Antibody Fv design against the exodeoxyribonuclease 7 small subunit

Target, the exodeoxyribonuclease 7 small subunit from Gammaproteobacteria (possibly one domain of it): MAKKTLHFEDSLHELEQLVERMEQGQLSLEESLKLFERGVQLSRFCQKALKEAEQKVQVLLEDRGEITLQPFTNDES

Starting Fv, with each chain numbered sequentially: VH: QVQLVQSGAEVKKPGSSVKVSCKASGYQEYLGIIHWVRQAPGQGLEWMGEISTLYRTTDYNQRFKGRVTITADESTSTAYMELSSLRSEDTAVYYCARLLPYEDGRKIIWGQGTLVTVSS VL: DIVMTQTPLSLSVTPGQPASISCRSSQSLVDSDGDNLLHWYLQKPGQSPQLLIYEASNRASGVPDRFSGSGSGTDFTLKISRVEAEDVGVYYCMQDYDDTDTFGQGTKLEIK

A model of the two together, with the target as the first chain:
């Protein structure tokens, strides 16, 4: 229950729902600031997870000695 | 801030069922992945299972297989845990919990707990 | 199920002194990424549990740096460098390596 597995996609989905709620314009100032704060934290978490996945892919490609353009995903299993 | 608010205490007879609710409330009502953990009086923690609301998948502790059903209703931001065929040994506080990831850490938020008493 | 064994089950500590709690698992908790899927929780009297340490050695958000975790594979340790009165409660180790999460029996920490 404390491990990071499955949390990137879930956190991205939470961020999408948070943005949608903020766009509806039905929030007080206090509510908007709290949602924005959570949104910044989610954004930073997602950015960090993507950077770690990109670095892992680069290490794997360099380890194999390949210098080619290859498709990859945001998620790394 | 997100809070998990659980339904109130219940007194049940052996052989009946109980359904405990866990509502995500506050400024954001996203459930995410909800875990259920119970604690008998004076005893340790016991994981019961989880539900991923994004993937609509459940996972159960095999010790409860066939007696526990975990569900969620995203329209009300509420997760449910139902325990059937209750025994006196099922007397416990039942918690729901959710992981909140941060860039440089993690936090788990917990419901306040729901006491379920099973007595004849 | 993976069995989690804590020692000691009870601990009485003078304020300001260190404390150490051991947790052993019946099998390795190292995942394919090299992470140890072992976590520590504190349950203060009358409260819901709270996460202290995740993945053996990382402090959860808001946890003071007097709490530290170490270990790998099957042997893990939680240390409190200087016990304070607010640290009273029951400490649990927990694994989520396999499909069924399991907790240790708990270690009750009391102040002398």
């Amino acid at each position: 229950m404390a491990k990071k597995t499955l949390h990137f996609e879930d956190s991205l989905h939470e961020l999408e729902q948070l943005v949608e709620r903020m766009e509806q314009g039905q929030l007080s100032l206090e509510e908007s600031l709290k949602l924005f704060e959570r949104g910044v934290q989610l954004s930073r978490f997602c950015q960090k997870a993507l950077k770690e996945a990109e670095q892992k892919v680069q290490v794997l490609l360099e380890d194999r000695g390949e210098i080619t353009l290859q498709p990859f995903t945001n998620d790394e299993s | 801030q997100v809070q998990l608010v659980q339904s109130g205490a219940e007194v049940k007879k052996p052989g009946s069922s109980v359904k405990v609710s866990c509502k995500a409330s506050g400024y954001q009502e996203y459930l995410g992945i909800i875990h259920w953990v119970r604690q008998a009086p004076g005893q340790g923690l016991e994981w019961m299972g989880e539900i991923s609301t994004l993937y609509r998948t459940t996972d159960y502790n095999q010790r409860f297989k066939g007696r526990v059903t975990i569900t969620a209703d995203e329209s009300t931001s509420t997760a449910y845990m139902e325990l059937s065929s209750l025994r006196s040994e099922d007397t416990a506080v039942y918690y729901c919990a959710r992981l909140l990831p941060y860039e440089d850490g993690r936090k788990i938020i917990w419901g306040q707990g729901t006491l379920v008493t099973v007595s004849s | 199920d993976i069995v989690m064994t804590q020692t000691p089950l009870s601990l009485s500590v003078t304020p300001g002194q260190p404390a150490s709690i051991s947790c052993r698992s019946s099998q390795s908790l190292v995942d394919s990424d090299g992470d140890n899927l072992l976590h520590w929780y504190l349950q203060k009297p009358g409260q819901s549990p709270q996460l202290l340490i995740y993945e053996a050695s990382n402090r959860a958000s808001g946890v003071p740096d007097r709490f530290s975790g170490s270990g790998s594979g099957t042997d893990f340790t939680l240390k409190i460098s200087r016990v304070e009165a607010e640290d009273v409660g029951v400490y649990y180790c927990m694994q989520d390596y396999d499909d069924t999460d399991t907790f240790g029996q708990g270690t009750k920490l009391e102040i002398k």

Every structure and binding outcome described here is a computational prediction, and none has been measured.

1. Heavy Y30T + heavy R106N + light Y97L makes predicted affinity fall sharply, so the starting design remains the current lead. In the lead, heavy Tyr30 hydrogen-bonds to target Asp10 and lies along target His13, Glu14 and Gln17, while heavy Arg106 bonds to the backbone of target Ala2. Light Tyr97 only grazes target Lys3. The mutant cannot be placed reliably, but its shorter heavy-chain residues probably give up useful contacts.

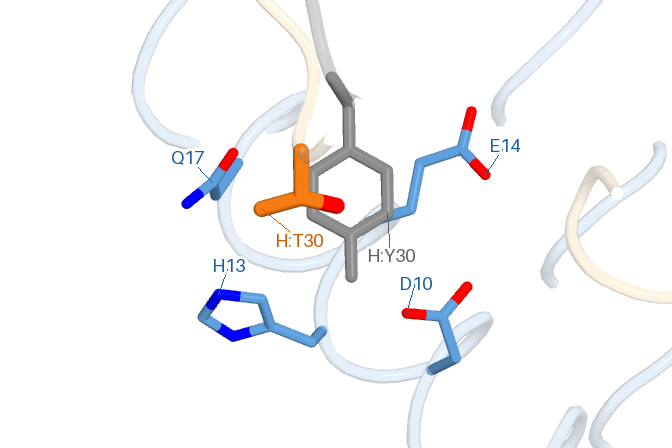
Heavy Y30T overlaid on the lead's pose near target Asp10, His13, Glu14 and Gln17, with the old side chain gray, the new one orange and target residues blue. Here and below, any dashes link polar atoms that lie close in one sampled model; the discussion ignores those that don't recur across predictions.

2. Heavy Y30H + light L37E + light H39V is a poorer predicted binder than the current lead. The tyrosine on the target helix again gives way to something smaller, and the light mutations replace Leu37 and His39, which rest against target Lys3 and Ala2 respectively. No dependable pose emerges, so either patch could be responsible.

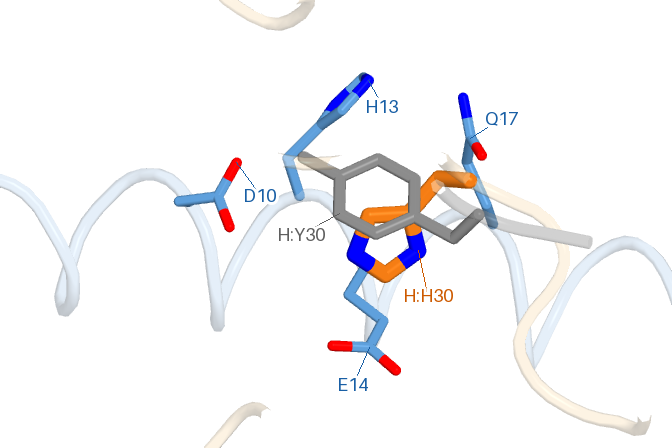
Heavy Y30H superimposed on the lead's pose, with target Asp10, His13, Glu14 and Gln17.

3. With heavy L54A + heavy L100I + heavy P101L, the modelled interface improves, and this mutant becomes the current lead. In CDR-H3, heavy Leu101 keeps proline's backbone hydrogen bond to target Arg38 and its contact with target Phe45, and also reaches target His7. Heavy Ile100 still only brushes target Arg38. In CDR-H2, heavy Ala54 stays on target His13 and trades target Glu9 for Asp10, while heavy framework Glu74 gains hydrogen bonds to target His13 and Gln17. Leucine may fill space better, and alanine may let the helix settle closer.

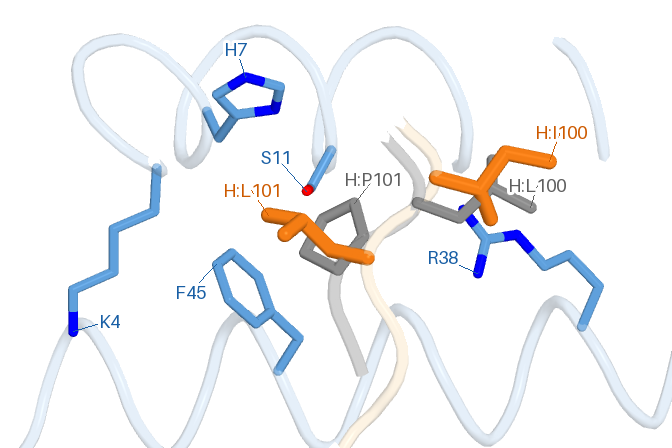
Heavy P101L and L100I among target Lys4, His7, Ser11, Arg38 and Phe45.

4. Heavy Y27K + heavy I100R + heavy L101T gives a much weaker modelled interaction and is dropped. In the current lead, heavy Tyr27 covers target Glu31, Lys34 and Leu35, and heavy Leu101 meets target Phe45. The mutant has no trustworthy pose. New positive charges near target Lys34 and Arg38 may be repelled, and threonine offers the phenyl ring less nonpolar surface.

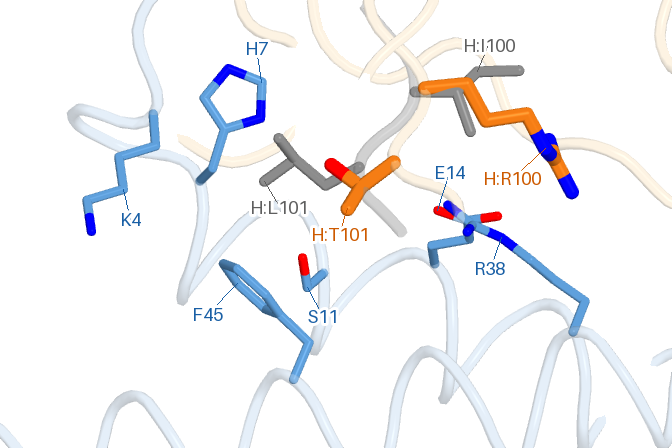
Heavy L101T and I100R laid onto the lead's pose near target His7, Glu14, Arg38 and Phe45.

5. For heavy L101K + heavy Y102S, predicted affinity falls far below that of the current lead. A charged residue replaces the leucine beside target His7 and Phe45, and serine removes the ring that leans on target Gln41. Both changes plausibly cost packing, although the mutant's placement is too uncertain to show new contacts.

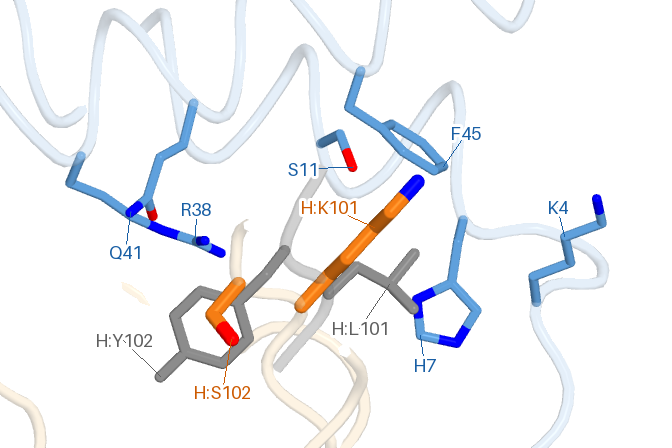
Heavy L101K and Y102S overlaid on the lead's pose, with target His7, Arg38, Gln41 and Phe45.

6. Heavy Y27N + light D96R leaves predicted affinity about level, and the current lead stays. Heavy Asn27 retains only the contact with target Lys34. Light Arg96 gives up aspartate's hydrogen bonds to the backbone of target Met1, Ala2 and Lys3, and sits near that lysine's like charge. The pose shifts, and new contacts, including a salt bridge from light Asp33 to target Lys4, may offset the losses.

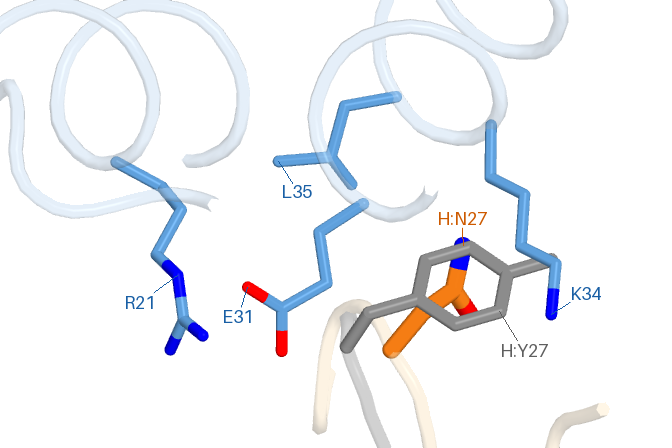
Heavy Y27N beside target Arg21, Glu31, Lys34 and Leu35.

7. Heavy L99W + light D33Q is about as good a predicted binder as the current lead and is not carried forward. Heavy Leu99 touches target Ala2 and His7, whereas the bulkier tryptophan finds no stable partner. Light Gln33 exchanges a salt bridge with target Lys56 for contact with target Lys4. The complex rearranges, taking target Met1 away from heavy His35 and Val37 and into contact with heavy Tyr55, which suggests that the target's N-terminus can sit in more than one way.

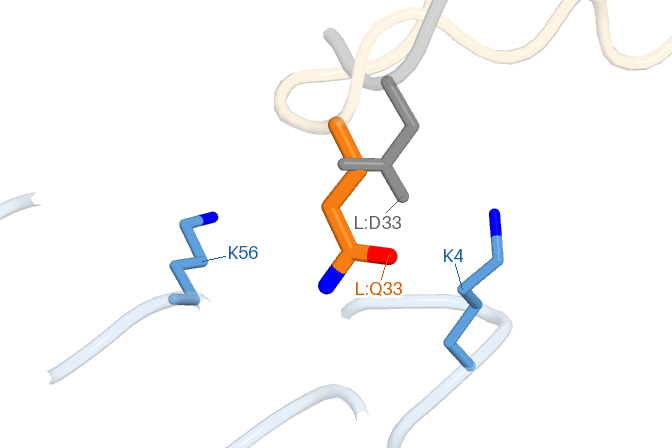
Light D33Q with target Lys4 and Lys56.

8. With heavy Y55R + heavy D104G, predicted affinity rises, giving a new current lead. Heavy Tyr55 lies against target Leu6 and Glu9 and bonds to the leucine's backbone; arginine instead forms a salt bridge with target Glu9. A positive charge plausibly suits this acidic stretch of helix. Heavy position 104 has no lasting target contact before or after, but glycine could contribute through loop flexibility or the removal of a charge.

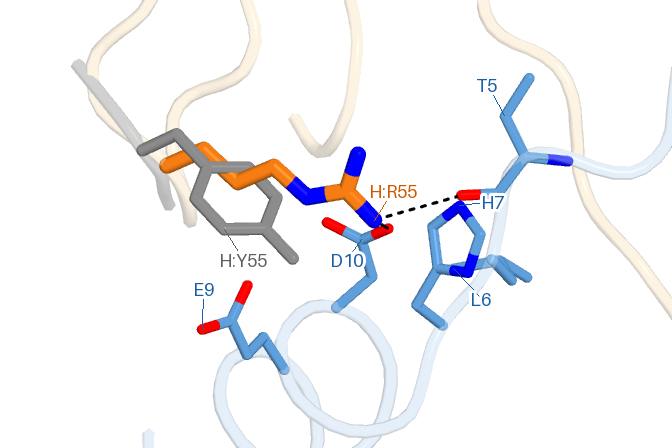
Heavy Y55R near target Leu6, His7, Glu9 and Asp10.

9. Heavy E29W + heavy L101F + light D98Y makes the modelled interface deteriorate, so the current lead is kept. Heavy Trp29 settles on target Arg21, which glutamate only skims, and heavy Phe101 adds target Leu6 to leucine's contacts with target Lys4 and Phe45. Light Tyr98 loses a faint contact with target Lys3. Elsewhere, the bridge from heavy Arg55 to target Glu9 and the packing of heavy Gln28 against target Glu14 disappear. The larger rings may gain local contact at the expense of the wider fit.

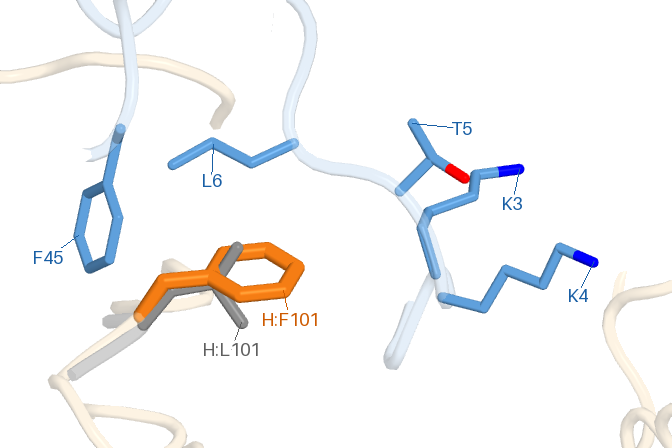
Heavy L101F among target Lys3, Lys4, Thr5, Leu6 and Phe45.

10. Heavy Y27V + heavy L101G is a far poorer predicted binder than the current lead. Heavy Val27 still touches target Leu35 and swaps target Lys34 for Glu31. Heavy Gly101 loses target Lys4 and Phe45 along with the backbone bond to target Arg38, and the salt bridges to target Glu9 and Arg44 also go. Since mutant 6 tolerates a smaller residue at heavy position 27, glycine is the likelier cause, perhaps by loosening CDR-H3.

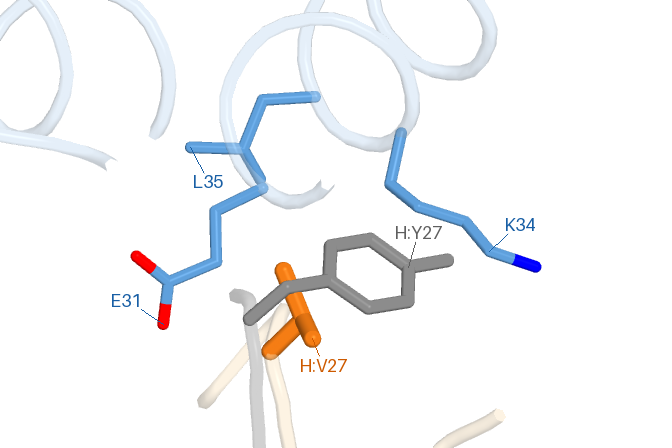
Heavy Y27V against target Glu31, Lys34 and Leu35.

11. With heavy I100W + heavy R106H + light L37T, the modelled interaction gets much weaker, and the current lead stands. Heavy Trp100 makes only glancing contact with target Glu14 and Arg38. Heavy His106 keeps the bond to target Ala2, and light Thr37 still meets target Lys3. However, heavy Gln28 loses target Glu14 and heavy Tyr30 loses target His13. Tryptophan may crowd CDR-H1, though the contacts do not fully explain so large a drop.

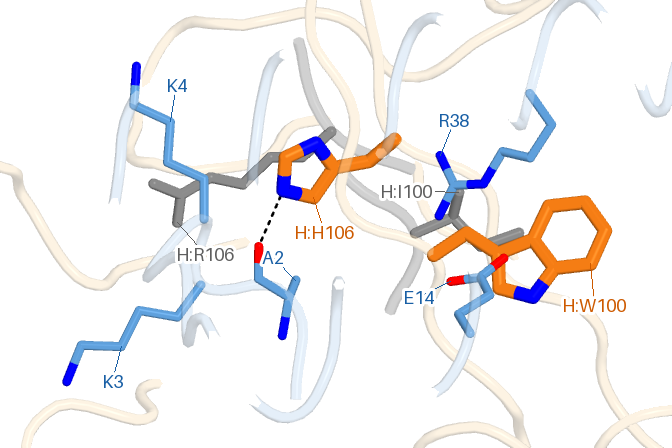
Heavy R106H and I100W with target Ala2, Lys3, Lys4, Glu14 and Arg38.

12. For heavy R98N + light L37N, predicted affinity falls and the mutant is set aside. Heavy Arg98 forms a salt bridge with target Glu14, and light Leu37 rests on target Lys3; neither asparagine holds a contact. Heavy Gln28 also lets go of target Glu14, and heavy Arg55 loses its bridge to target Glu9. The charge pairing of heavy Arg98 may be worth more than any repulsion from nearby target Arg38.

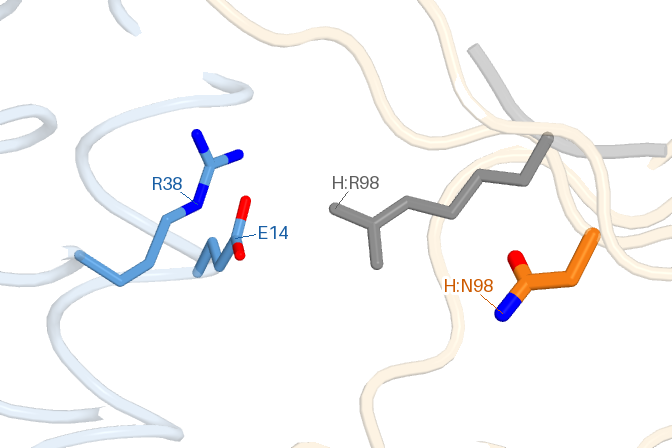
Heavy R98N near target Glu14 and Arg38.

13. Heavy R55K + light L37D leaves the modelled interaction essentially unchanged, so neither mutation is kept. Heavy Lys55 lies against target Leu6 and Glu9 without arginine's salt bridge, while light Asp37 keeps the contact with target Lys3 and adds a bridge to it. One ion pair may compensate for the other, or neither may matter much.

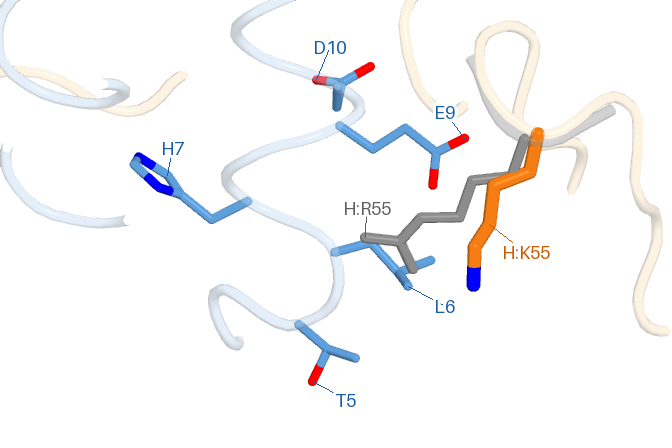
Heavy R55K beside target Leu6, His7, Glu9 and Asp10.

14. With heavy Y27D + heavy Q28Y + heavy A54H, the modelled interface deteriorates relative to the current lead. Heavy Asp27 gains a salt bridge to target Lys34 but leaves target Leu35. Heavy Tyr28 adds contact with target Leu18 and bonds to the backbone there and at target Glu14, while heavy His54 reaches target Glu9 as well as His13. Heavy Glu103 loses its bridge to target Arg44. With so many gains, the contacts explain the result poorly; burying polar groups or restoring bulk at heavy position 54 may be costly.

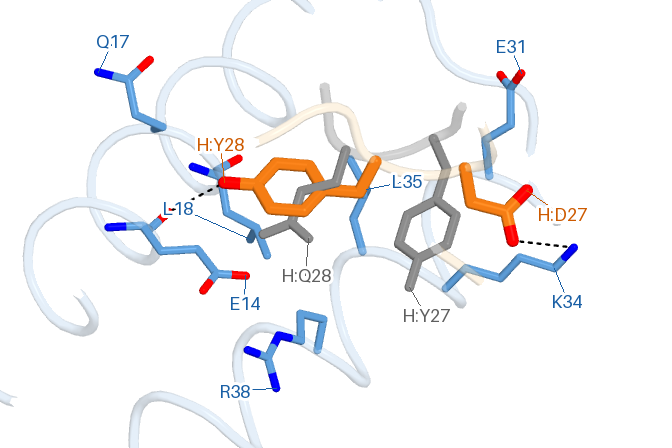
Heavy Q28Y and Y27D among target Glu14, Leu18, Lys34 and Leu35.

15. Heavy Y30T + heavy L101P makes predicted affinity fall steeply, and the current lead is retained. Heavy Thr30 touches only target Glu14, where tyrosine also covers target His13 and Gln17. Heavy Pro101 keeps target Phe45 and the bond to target Arg38 but trades target Lys4 for Leu6, and heavy Arg55 loses its salt bridge. Y30T also appears in mutant 1, which points to the missing ring, although undoing P101L may add to the loss.

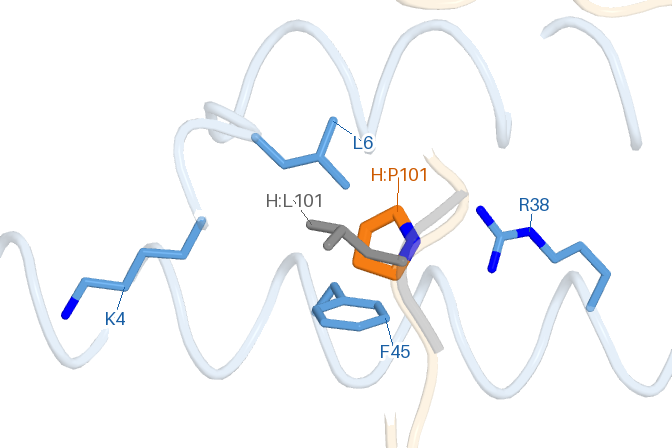
Heavy L101P with target Lys4, Leu6, Arg38 and Phe45.

16. For heavy S52N + light D101V, predicted affinity holds roughly steady and the current lead is unchanged. Heavy Asn52 just reaches target Leu6, where serine has no consistent partner. Light Val101 cannot make aspartate's hydrogen bond to the backbone of target Met1, and heavy Ile108 also loses that methionine. These contacts at the tip of the target chain appear dispensable.

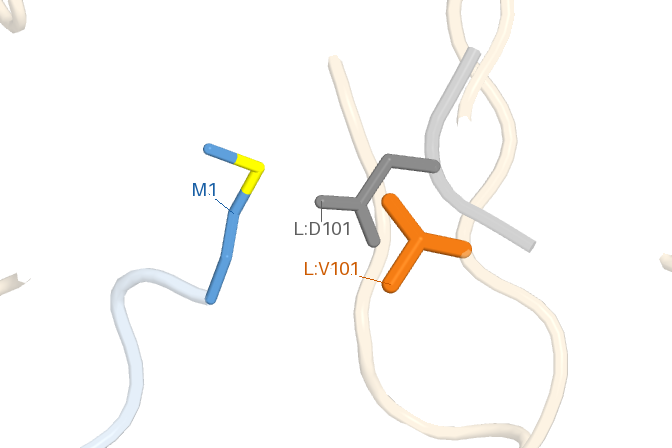
Light D101V next to target Met1.

17. Heavy Q28F + heavy E29Q is a better predicted binder and becomes the current lead. Heavy Phe28 gives up glutamine's hydrogen bond to target Glu14 but stays against target Glu14 and Leu35 and spreads onto target Gln17, Leu18 and Arg21. Heavy Gln29 has no steady contact, while heavy Ser52 and Arg55 gain contacts with target Asp10. A nonpolar ring covering the two target leucines is the likeliest source of the gain, though the mutations are not tested separately.

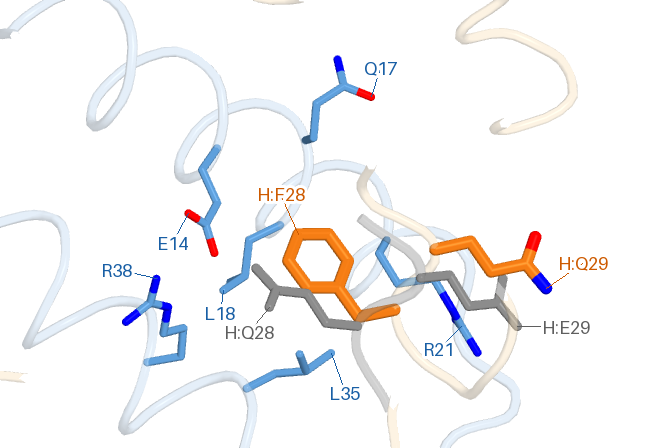
Heavy Q28F and E29Q among target Glu14, Gln17, Leu18, Arg21 and Leu35.

Mutant 17 is the best design overall. It carries heavy Q28F + E29Q + L54A + Y55R + L100I + P101L + D104G with the original light chain. It is a far better predicted binder than the start, and its interface is modelled with moderate confidence.

Final Fv: VH: QVQLVQSGAEVKKPGSSVKVSCKASGYFQYLGIIHWVRQAPGQGLEWMGEISTARRTTDYNQRFKGRVTITADESTSTAYMELSSLRSEDTAVYYCARLILYEGGRKIIWGQGTLVTVSS VL: DIVMTQTPLSLSVTPGQPASISCRSSQSLVDSDGDNLLHWYLQKPGQSPQLLIYEASNRASGVPDRFSGSGSGTDFTLKISRVEAEDVGVYYCMQDYDDTDTFGQGTKLEIK

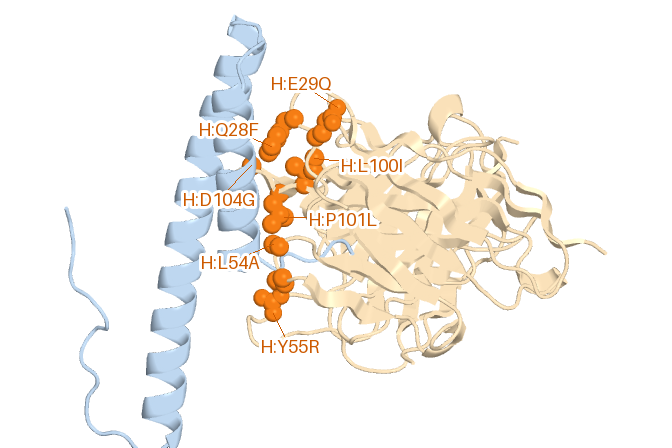
The whole final complex, with the target pale blue, the binder pale orange and side chains that differ from the start as orange spheres.

What the predictions favor against this target

Every mutant combines mutations, so preferences at single positions are inferences. The predictions chiefly favor well-fitted packing on the target's helices: phenylalanine at heavy 28 over target Leu18 and Leu35, tyrosine at heavy 30 along target His13, Glu14 and Gln17, and leucine at heavy 101 against target Phe45, with its backbone bonded to target Arg38. A small residue seems to suit heavy 54, beside target His13.

Positive side chains are favored opposite the acidic target Glu9, Asp10 and Glu14. Heavy Arg98 pairs with target Glu14, and heavy 55 accepts arginine or lysine. A bridge to target Glu9 appears optional, since heavy Arg55 ends up against target His7 and Asp10. Both antibody chains cradle the target's N-terminus, but the hydrogen bonds from light Asp96 and Asp101 can each be lost in mutants with little change in predicted affinity.

The predictions argue against shrinking heavy Tyr30, removing the charge of heavy Arg98, putting arginine or tryptophan at heavy 100, and making heavy 101 tiny, polar, charged or aromatic. They also disfavor added bulk that wins local contacts while disturbing those elsewhere on the helices.